A methionine in a loop that runs proline, glycine, methionine, threonine is the most distinctive residue of this site on a YunC family protein from Desulfonatronospira sp. The binder facing it is a nanobody of 118 residues.

The target's sequence is MEECGQVIIDGKTYRYVDFPTPRTKLLVIRGGKGILGCGYFNMSVAEKIDEALAIVRGVQSVEDMLEAEVRKVSPAARELGVTPGMTGRQAMQLMA

The starting nanobody's sequence is QVQLQESGGGLVQPGGSLRLSCAASGSTSSIRNMGWYRQVPGKERELVATINSDGETGFADSARGRFTISRGNAKNTVYLQMNNLKPEDTAVYYCWSLGRGRRSPPTWGQGTQVTVSS

Computed backbone of the complex, before any changes:
């Protein structure tokens, strides 16, 4: 079963994971400098390891993630220009 | 519905400054984020700067340190102050906005040309 794939965001190709759970999905899109994750991602962990992480919630697909509002942003992602309130697509462009 | 009108573009020499303005009208109380993209012909639009409703700002690497973004308290206007301009800053600059509680793509203005040339 293929639960990994590629998505094109504004002309660039990124890898993603879409892993079903019994109640929802574990979703993440990998950029060159950081990741856009679903609500399962832990911001405290990202802070400890200096990971650029932006979190979106209430998402069921990669397309949902790109349109969703960024709710939490790690310090490393803030240094790349990511802020709460932007779309996941905008965050991916900054973490490309 | 939100409408965006840009102004302030023009021709400037390298090292110079420009201030772009974006006036929002319509359903402006629903705006949660505003900012600027730019596009060089033949390339994808790239994010330049953002400002959220709390006043937090973000900048792409190409803009950080040289550009600032601000929003008027009583106005639905966003300003992009561009200092120490370089020829690679030449582009059409687009204002954009995002509504509260929405997952939709940004609303775009029509663009204003910035040209940095000797």
């Amino acid at each position: 079963m293929e639960e990994c794939g590629q998505v094109i965001i504004d002309g660039k190709t990124y890898r993603y994971v879409d892993f079903p759970t019994p109640r929802t999905k574990l979703l993440v899109i990998r950029g060159g400098k950081g990741i856009l994750g679903c609500g399962y991602f832990n911001m405290s962990v990202a802070e400890k390891i200096d990971e650029a992480l932006a979190i979106v919630r209430g998402v069921q697909s990669v397309e949902d993630m790109l349109e969703a509002e960024v709710r939490k942003v790690s310090p490393a992602a803030r240094e790349l220009g990511v802020t709460p309130g932007m779309t996941g697509r905008q965050a991916m462009q900054l973490m490309a | 519905q939100v409408q965006l009108q840009e102004s302030g573009g023009g021709l400037v020499q390298p090292g110079g400054s420009l201030r772009l303005s974006c006036a929002a009208s319509g359903s402006t109380s629903s705006i949660r984020n505003m900012g600027w993209y730019r596009q060089v012909p033949g390339k994808e639009r790239e994010l330049v700067a953002t400002i959220n409703s709390d006043g937090e700002t973000g900048f792409a690497d190409s803009a950080r340190g040289r550009f600032t973004i601000s929003r008027g308290n009583a106005k639905n206007t966003v300003y992009l102050q561009m200092n120490n301009l370089k020829p690679e800053d030449t582009a059409v600059y687009y204002c954009w906005s995002l509504g509260r509680g929405r997952r939709s793509p940004p609303t775009w203005g029509q663009g204003t040309q910035v040209t940095v040339s000797s």

Numbering runs sequentially along each chain and follows no antibody scheme. Every structure and outcome here is a prediction, untested by experiment. Each candidate makes substitutions in the template, the best design so far, and is compared with it.

At the outset, the binder's CDR1 and CDR2 meet the target loop from Pro84 to Thr87 and the charged Glu69 and Arg78. CDR3 rests on target Thr87 and Gln90, while the framework reaches target Asp10, Lys33, Glu79, Leu80 and Leu94.

## An amide in CDR2

What follows from changing glutamate 56 to glutamine? The candidate ranks about level, and the template stays. The binder's Glu56 forms a salt bridge with target Arg78, whereas the neutral amide only grazes Arg78, Thr83 and Pro84. That charge pair appears dispensable.

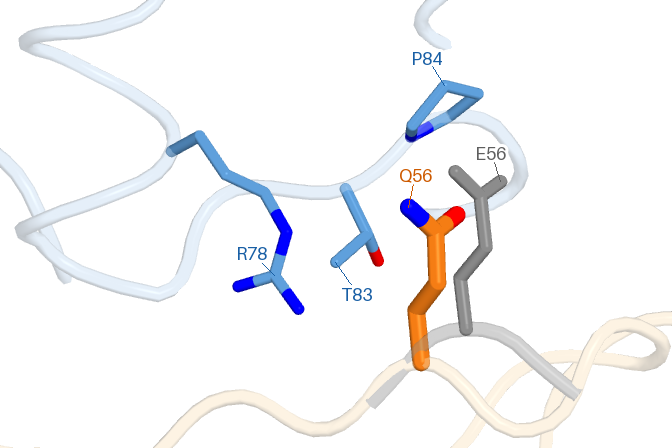
Glutamate 56 to glutamine beside target Arg78, Thr83 and Pro84, with the old side chain gray, the new one orange and the target blue. Throughout, dashed lines are the polar contacts of just the one model drawn; the text follows the consensus of the predictions, so the two can differ.

## A lysine and aromatic rings

Suppose we change glutamate 56 to lysine, tryptophan 96 to tyrosine and leucine 98 to phenylalanine? This is computed to be highly unfavorable, with no reliable docking. In the template these positions meet target Arg78, Gln90 and Thr87, respectively. Lysine might repel the arginine, but its effect cannot be separated from the others.

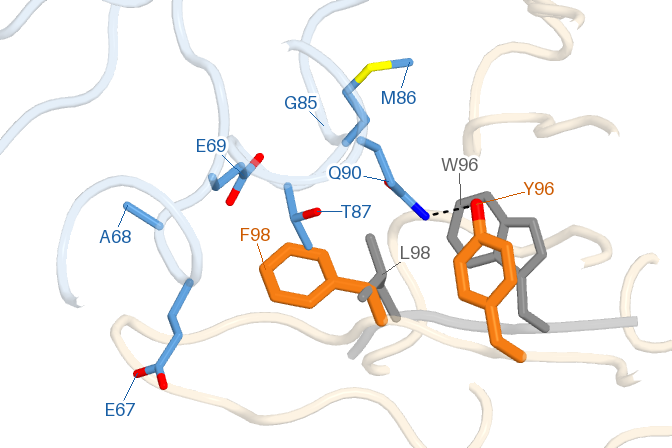
Leucine 98 to phenylalanine and tryptophan 96 to tyrosine, with target Glu69, Met86, Thr87 and Gln90.

## Across CDR2 and CDR3

How about asparagine 52 to threonine, glutamate 56 to glutamine and leucine 98 to methionine? The candidate ranks far worse and finds no convincing pose. Gln56 is tolerated alone, so suspicion falls on replacing Asn52, which hydrogen-bonds to the backbone of target Pro84, or Leu98, which lies against target Thr87.

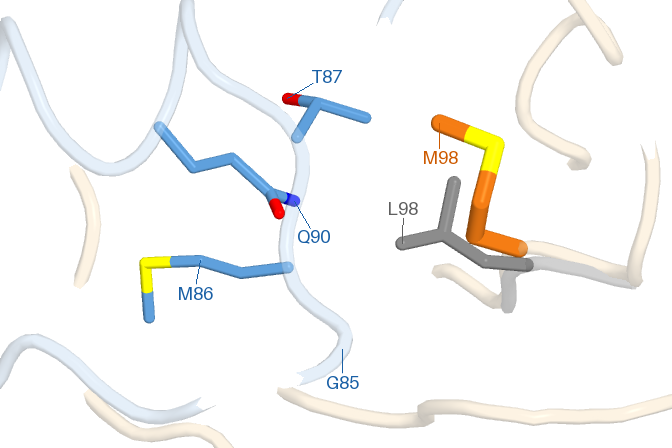
Leucine 98 to methionine, laid onto the template's pose, near target Gly85, Met86, Thr87 and Gln90.

## Around the methionine loop

What if we change arginine 32 to leucine, threonine 50 to arginine and asparagine 52 to serine? Predicted binding is far worse, and the placement is uncertain. The original residues hold target Glu69 and Gly85, Met86, and Pro84, respectively. Leucine cannot reproduce arginine's polar bonds, and arginine may be too large beside Met86, though no single cause is isolated.

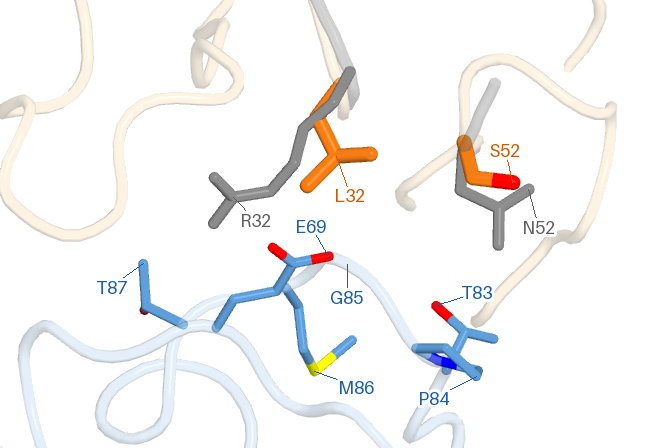
Arginine 32 to leucine and asparagine 52 to serine, laid onto the template's pose, with target Glu69, Pro84, Gly85 and Met86.

## The ring at 96

What does tryptophan 96 to phenylalanine do alone, at the base of CDR3? The modelled interface improves, and this becomes the template. Both rings rest on target Gln90, and the gain comes despite binder Arg64 losing its hydrogen bond to the backbone of target Glu79. The smaller ring may fit more easily, but the contacts do not show why.

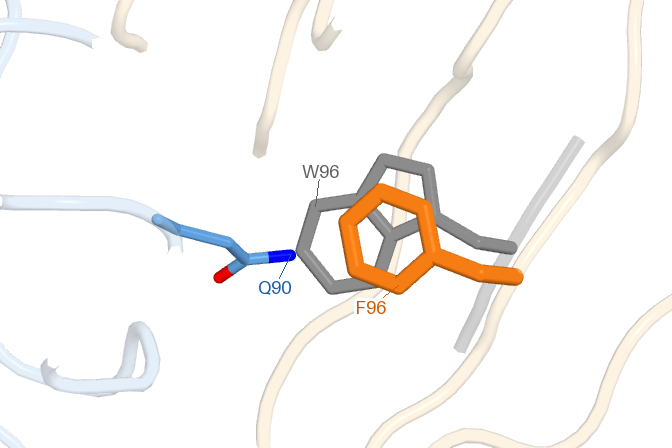
Tryptophan 96 to phenylalanine beside target Gln90.

## A ring at 98

And leucine 98 to phenylalanine, also in CDR3? It ranks worse. The ring keeps leucine's contacts with target Met86 and Thr87 and reaches Glu69. However, binder Arg32 stops packing on Glu69, and both it and Asn33 lose their hydrogen bonds to the backbone of target Gly85. Despite fresh packing elsewhere, the added bulk seems to unsettle CDR1.

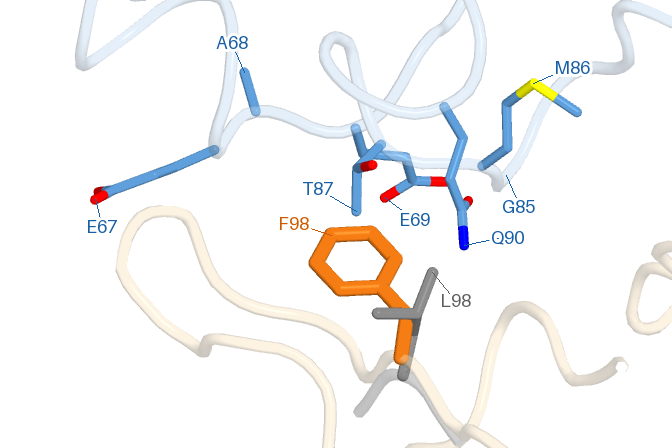
Leucine 98 to phenylalanine among target Glu69, Gly85, Met86 and Thr87.

## Further along CDR3

What happens when leucine 98 to phenylalanine comes with arginine 102 to serine and serine 104 to tyrosine? The result is far inferior by the score. Positions 102 and 104 previously made no lasting contact; now Ser102 brushes target Glu67, and Tyr104 leans on target Glu67 and Arg89. Yet CDR1 suffers the same losses as with Phe98 alone, and the new contacts evidently do not compensate.

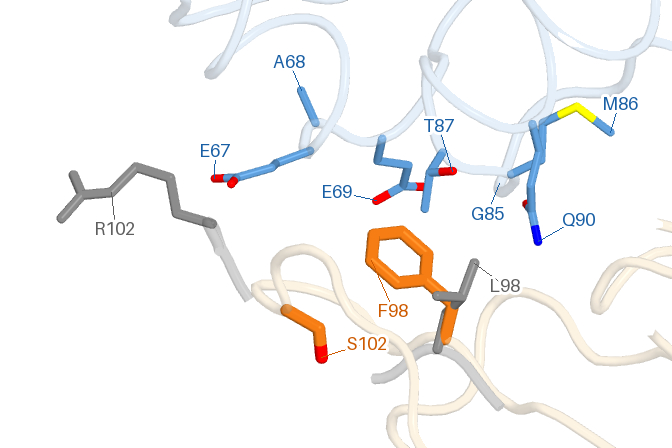
Leucine 98 to phenylalanine and arginine 102 to serine, with target Glu67, Glu69, Met86 and Thr87.

## A substitution in each CDR

Now what of arginine 32 to isoleucine, glutamate 56 to glutamine and leucine 98 to phenylalanine? The ranking is essentially unchanged, so the template stays. Ile32 packs on target Glu69 and Gly85 without arginine's polar bonds, and Phe98 spreads over both while keeping target Met86 and Thr87. Gln56 trades the salt bridge for packing on target Thr83. Binder Asn33 moves its hydrogen bond from target Gly85 to Gln90, and the backbone of binder Thr57 bonds to target Arg78. Gains and losses seem to balance.

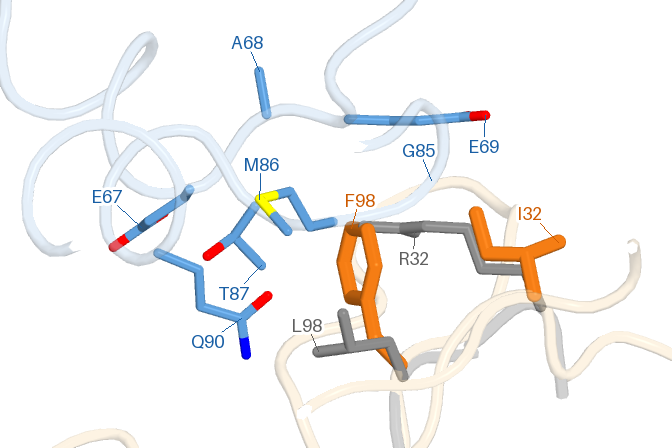
Leucine 98 to phenylalanine and arginine 32 to isoleucine, with target Glu69, Gly85, Met86 and Thr87.

## Tyrosine at 104

How does serine 104 to tyrosine fare alone in CDR3? It is computed to be unfavorable. Neither residue holds a stable contact with the target, but binder Arg32 loses its packing on target Glu69 and its bond to Gly85. The effect is presumably indirect, perhaps through loop shape.

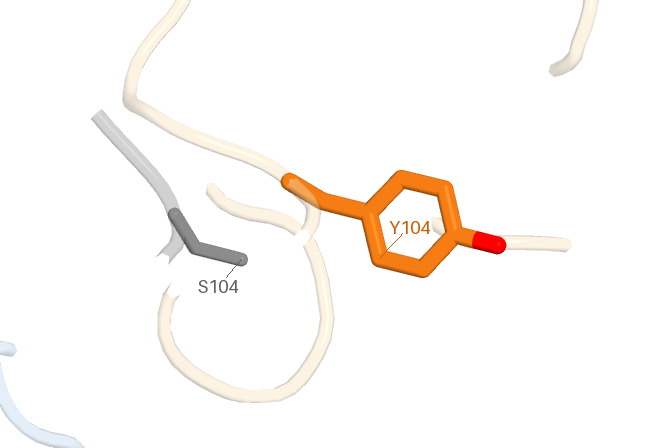
Serine 104 to tyrosine, with no target residue close enough to draw.

## The proline at 105

What about proline 105 to serine, next door? The score is practically unmoved, and the template is kept. Neither side chain engages the target steadily, and proline's rigidity appears to matter little here.

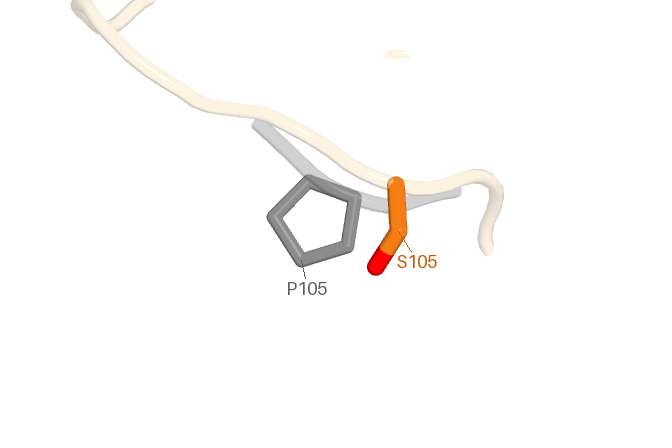
Proline 105 to serine, with no target residue near enough to show.

## Glycines in CDR1

Where do arginine 32 to glycine, asparagine 33 to glycine and phenylalanine 59 to leucine take us? The candidate ranks far worse, without a dependable pose. Glycines remove the side chains lying against target Gly85, along with the salt bridge to target Glu69, and may loosen CDR1. Binder Phe59 only skims the target, making it the less likely cause.

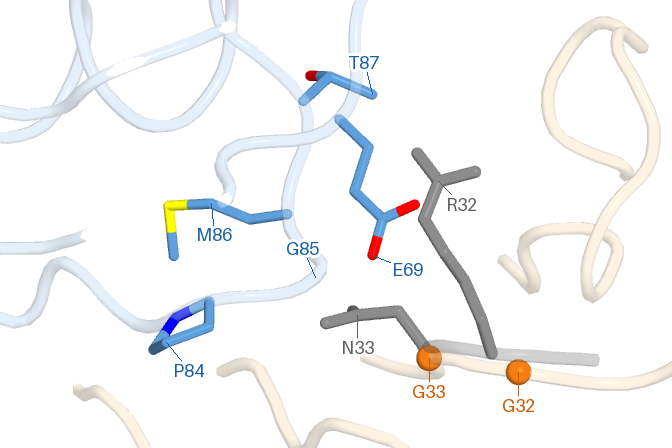
Arginine 32 and asparagine 33 to glycine, laid onto the template's pose, near target Glu69, Gly85 and Met86.

## Another base at 32

What comes of arginine 32 to lysine in CDR1? The nanobody is predicted to bind worse. Lysine keeps the salt bridge and packing with target Glu69 but loses both the packing and the backbone hydrogen bond at target Gly85. Arginine's longer, forked side chain can serve both sites, so charge alone seems insufficient.

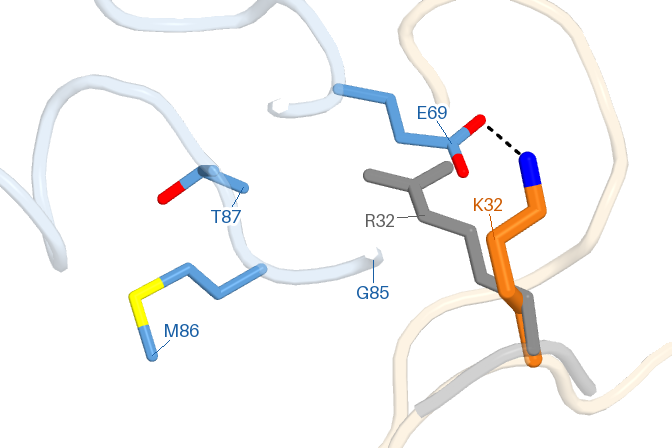
Arginine 32 to lysine, with target Glu69, Gly85, Met86 and Thr87.

## Hydrophobic side chains in CDR2 and CDR3

Shall we try phenylalanine 59 to leucine, arginine 103 to leucine and proline 105 to tyrosine? The candidate is superior by the score, and all these substitutions enter the template. Where Arg103 merely grazed target Glu67, Leu103 packs on target Asp64, Glu67 and Ala68, and Tyr105 also settles on Glu67. Binder Arg102 gains a salt bridge with Asp64, and Ser104 pairs backbone to backbone with Glu67. Leu59 remains marginal, so the CDR3 patch is the likelier explanation: even acidic residues offer carbon to pack against.

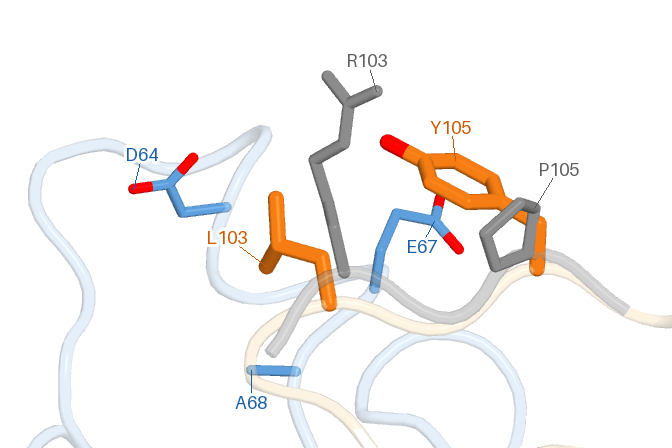
Arginine 103 to leucine and proline 105 to tyrosine beside target Asp64, Glu67 and Ala68.

## An aliphatic residue at 96

What if we take phenylalanine 96 to leucine? The modelled interface deteriorates sharply. Phenylalanine lies against target Gln90, which leucine hardly reaches. Since tryptophan also packs there but ranks below phenylalanine, the position seems to suit a flat ring of moderate size.

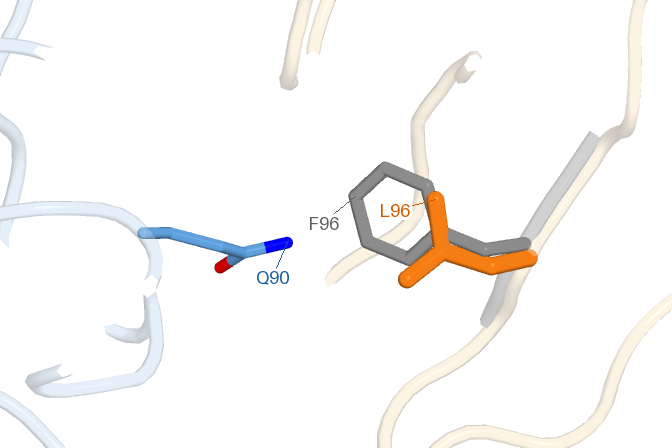
Phenylalanine 96 to leucine beside target Gln90.

## Histidines and a phenylalanine

How do asparagine 33 to histidine, glutamate 56 to phenylalanine and leucine 98 to histidine fare together? They are computed to be strongly unfavorable, and no trustworthy pose emerges. The replaced residues meet target Gly85, Arg78, and Met86 and Thr87, respectively. Rigid rings may crowd this loop, though the blame cannot be divided.

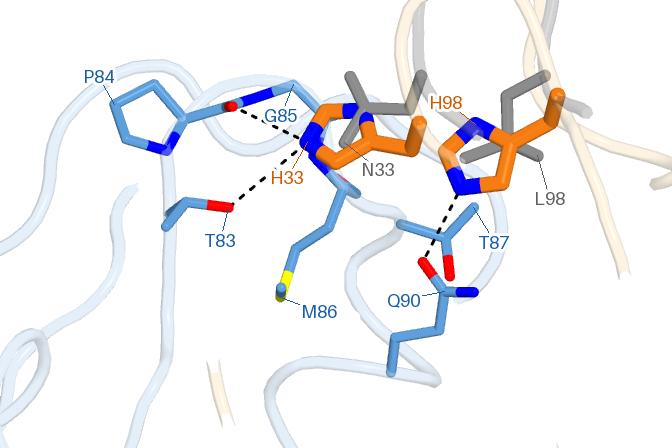
Asparagine 33 and leucine 98 to histidine, with target Pro84, Gly85, Met86 and Thr87.

## Small polar residues

What about threonine 50 to serine, glutamate 56 to glutamine and glycine 99 to threonine? This candidate ranks better and becomes the template. Ser50 only brushes target Met86, where threonine packed, and binder Leu98 also leaves Met86. Gln56 exchanges the salt bridge for packing on target Thr83, while the backbone of binder Thr57 bonds to target Arg78. Position 99 has no lasting contact before or after. CDR2 may sit more comfortably, but Gln56 alone was neutral earlier, and the credit belongs to the set.

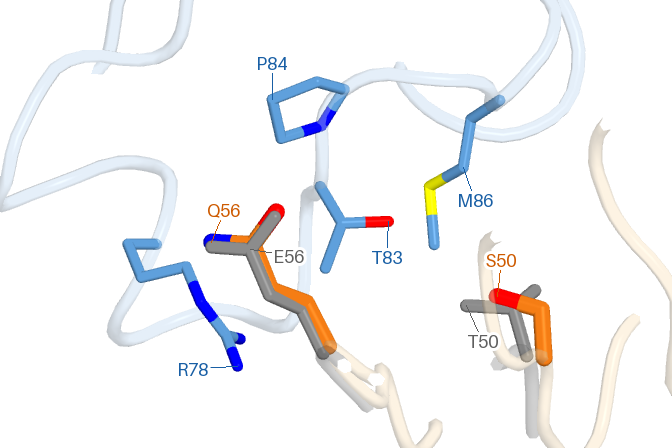
Glutamate 56 to glutamine and threonine 50 to serine, with target Arg78, Thr83, Pro84 and Met86.

## Arginines at 32 and 102

Suppose we change arginine 32 to isoleucine, serine 50 to threonine and arginine 102 to serine? Predicted binding is much worse. Thr50 regains target Met86, but Ile32 lacks the hydrogen bond to target Gly85. Ser102 gives up the salt bridge with target Asp64 and the bond to the backbone of target Gly58, and binder Leu103 shifts from Asp64 and Glu67 toward target Glu69 and Thr87. Ile32 and Thr50 have been tolerated before, which suggests that Arg102 anchors CDR3.

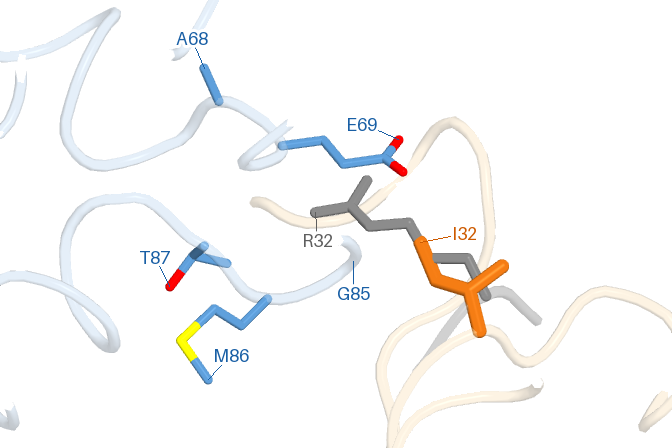
Arginine 32 to isoleucine, with target Glu69, Gly85, Met86 and Thr87.

## Bulk and a charge reversal

What follows from glycine 58 to leucine, arginine 102 to glutamate and leucine 103 to phenylalanine? The candidate is far inferior by the score and cannot be placed with confidence. The binder's Gly58 lies near target Gly81, Thr83 and Met86, perhaps leaving little room for leucine. Glu102 would face the like charge of target Asp64, and Phe103 could disturb leucine's fit. Any of these might contribute.

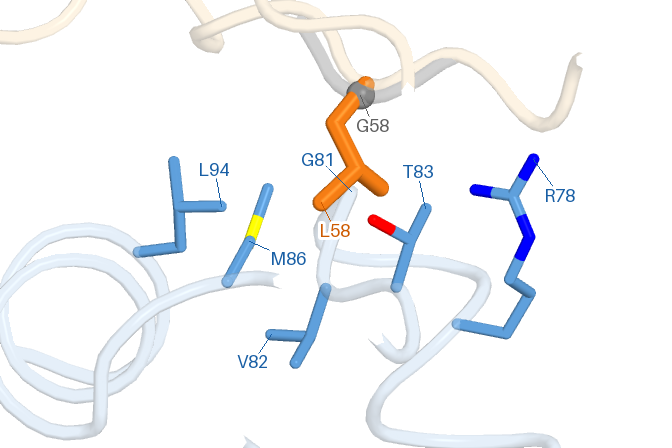
Binder glycine 58 to leucine, laid onto the template's pose, near target Gly81, Thr83 and Met86.

## Aspartates and an alanine

And glutamine 56 to aspartate, serine 104 to aspartate and tyrosine 105 to alanine? The modelled interface deteriorates greatly. Asp56 still packs on target Thr83, but Asp104 loses the backbone pairing with target Glu67, and Ala105 loses tyrosine's packing there. Binder Arg102 also releases target Asp64 and Gly58. Adding an acid beside an acidic patch while removing a ring plausibly dislodges CDR3.

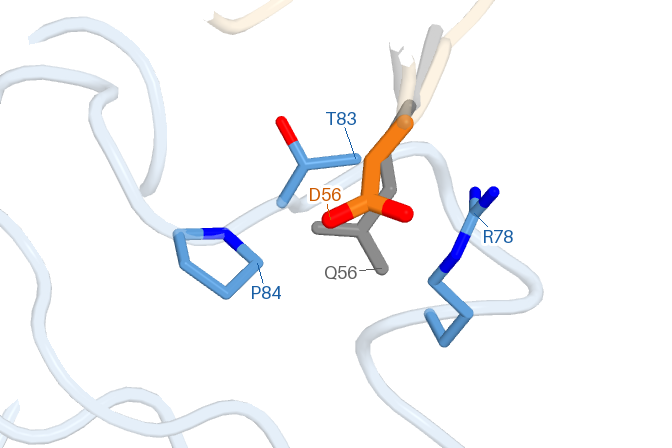
Glutamine 56 to aspartate beside target Arg78, Thr83 and Pro84.

## What this target asks of a binder

The best design overall carries Ser50, Gln56, Leu59, Phe96, Thr99, Leu103 and Tyr105. It ranks far better than the start, and its predicted interface is confident.

Its sequence is QVQLQESGGGLVQPGGSLRLSCAASGSTSSIRNMGWYRQVPGKERELVASINSDGQTGLADSARGRFTISRGNAKNTVYLQMNNLKPEDTAVYYCFSLTRGRLSYPTWGQGTQVTVSS

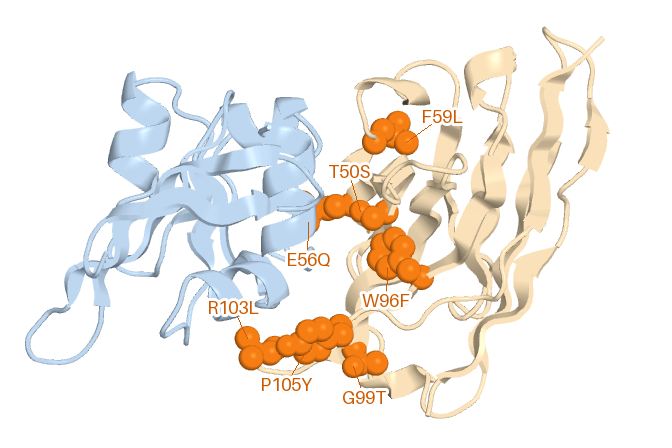
The whole final complex, with the target pale blue, the binder pale orange and side chains that differ from the start as orange spheres.

The predictions favor a binder that hydrogen-bonds to the backbone of the methionine loop, with Arg32 and Asn33 at target Gly85 and Asn52 at target Pro84. Beside them, they favor leucine at 98 on target Thr87 and phenylalanine at 96 on target Gln90. Position 56 needs no charge, and glutamine against target Thr83 serves.

On the target's acidic patch at Asp64 and Glu67, the favored arrangement combines Arg102 for charge pairing, Leu103 and Tyr105 for packing, and Ser104 for a backbone bond. The framework adds Tyr37 at target Gln90, Leu47 on target Leu94, Asp61 at target Lys33 and Arg64 at target Leu80, though none of these was varied.

The predictions weigh against lysine at 32, leucine at 96, tyrosine at 104, and phenylalanine at 98 while Arg32 is present. With less certainty, since those substitutions came in groups, they also discourage glycines in CDR1, bulky residues at 50 or 58, and acids in the stretch of CDR3 that faces target Asp64 and Glu67.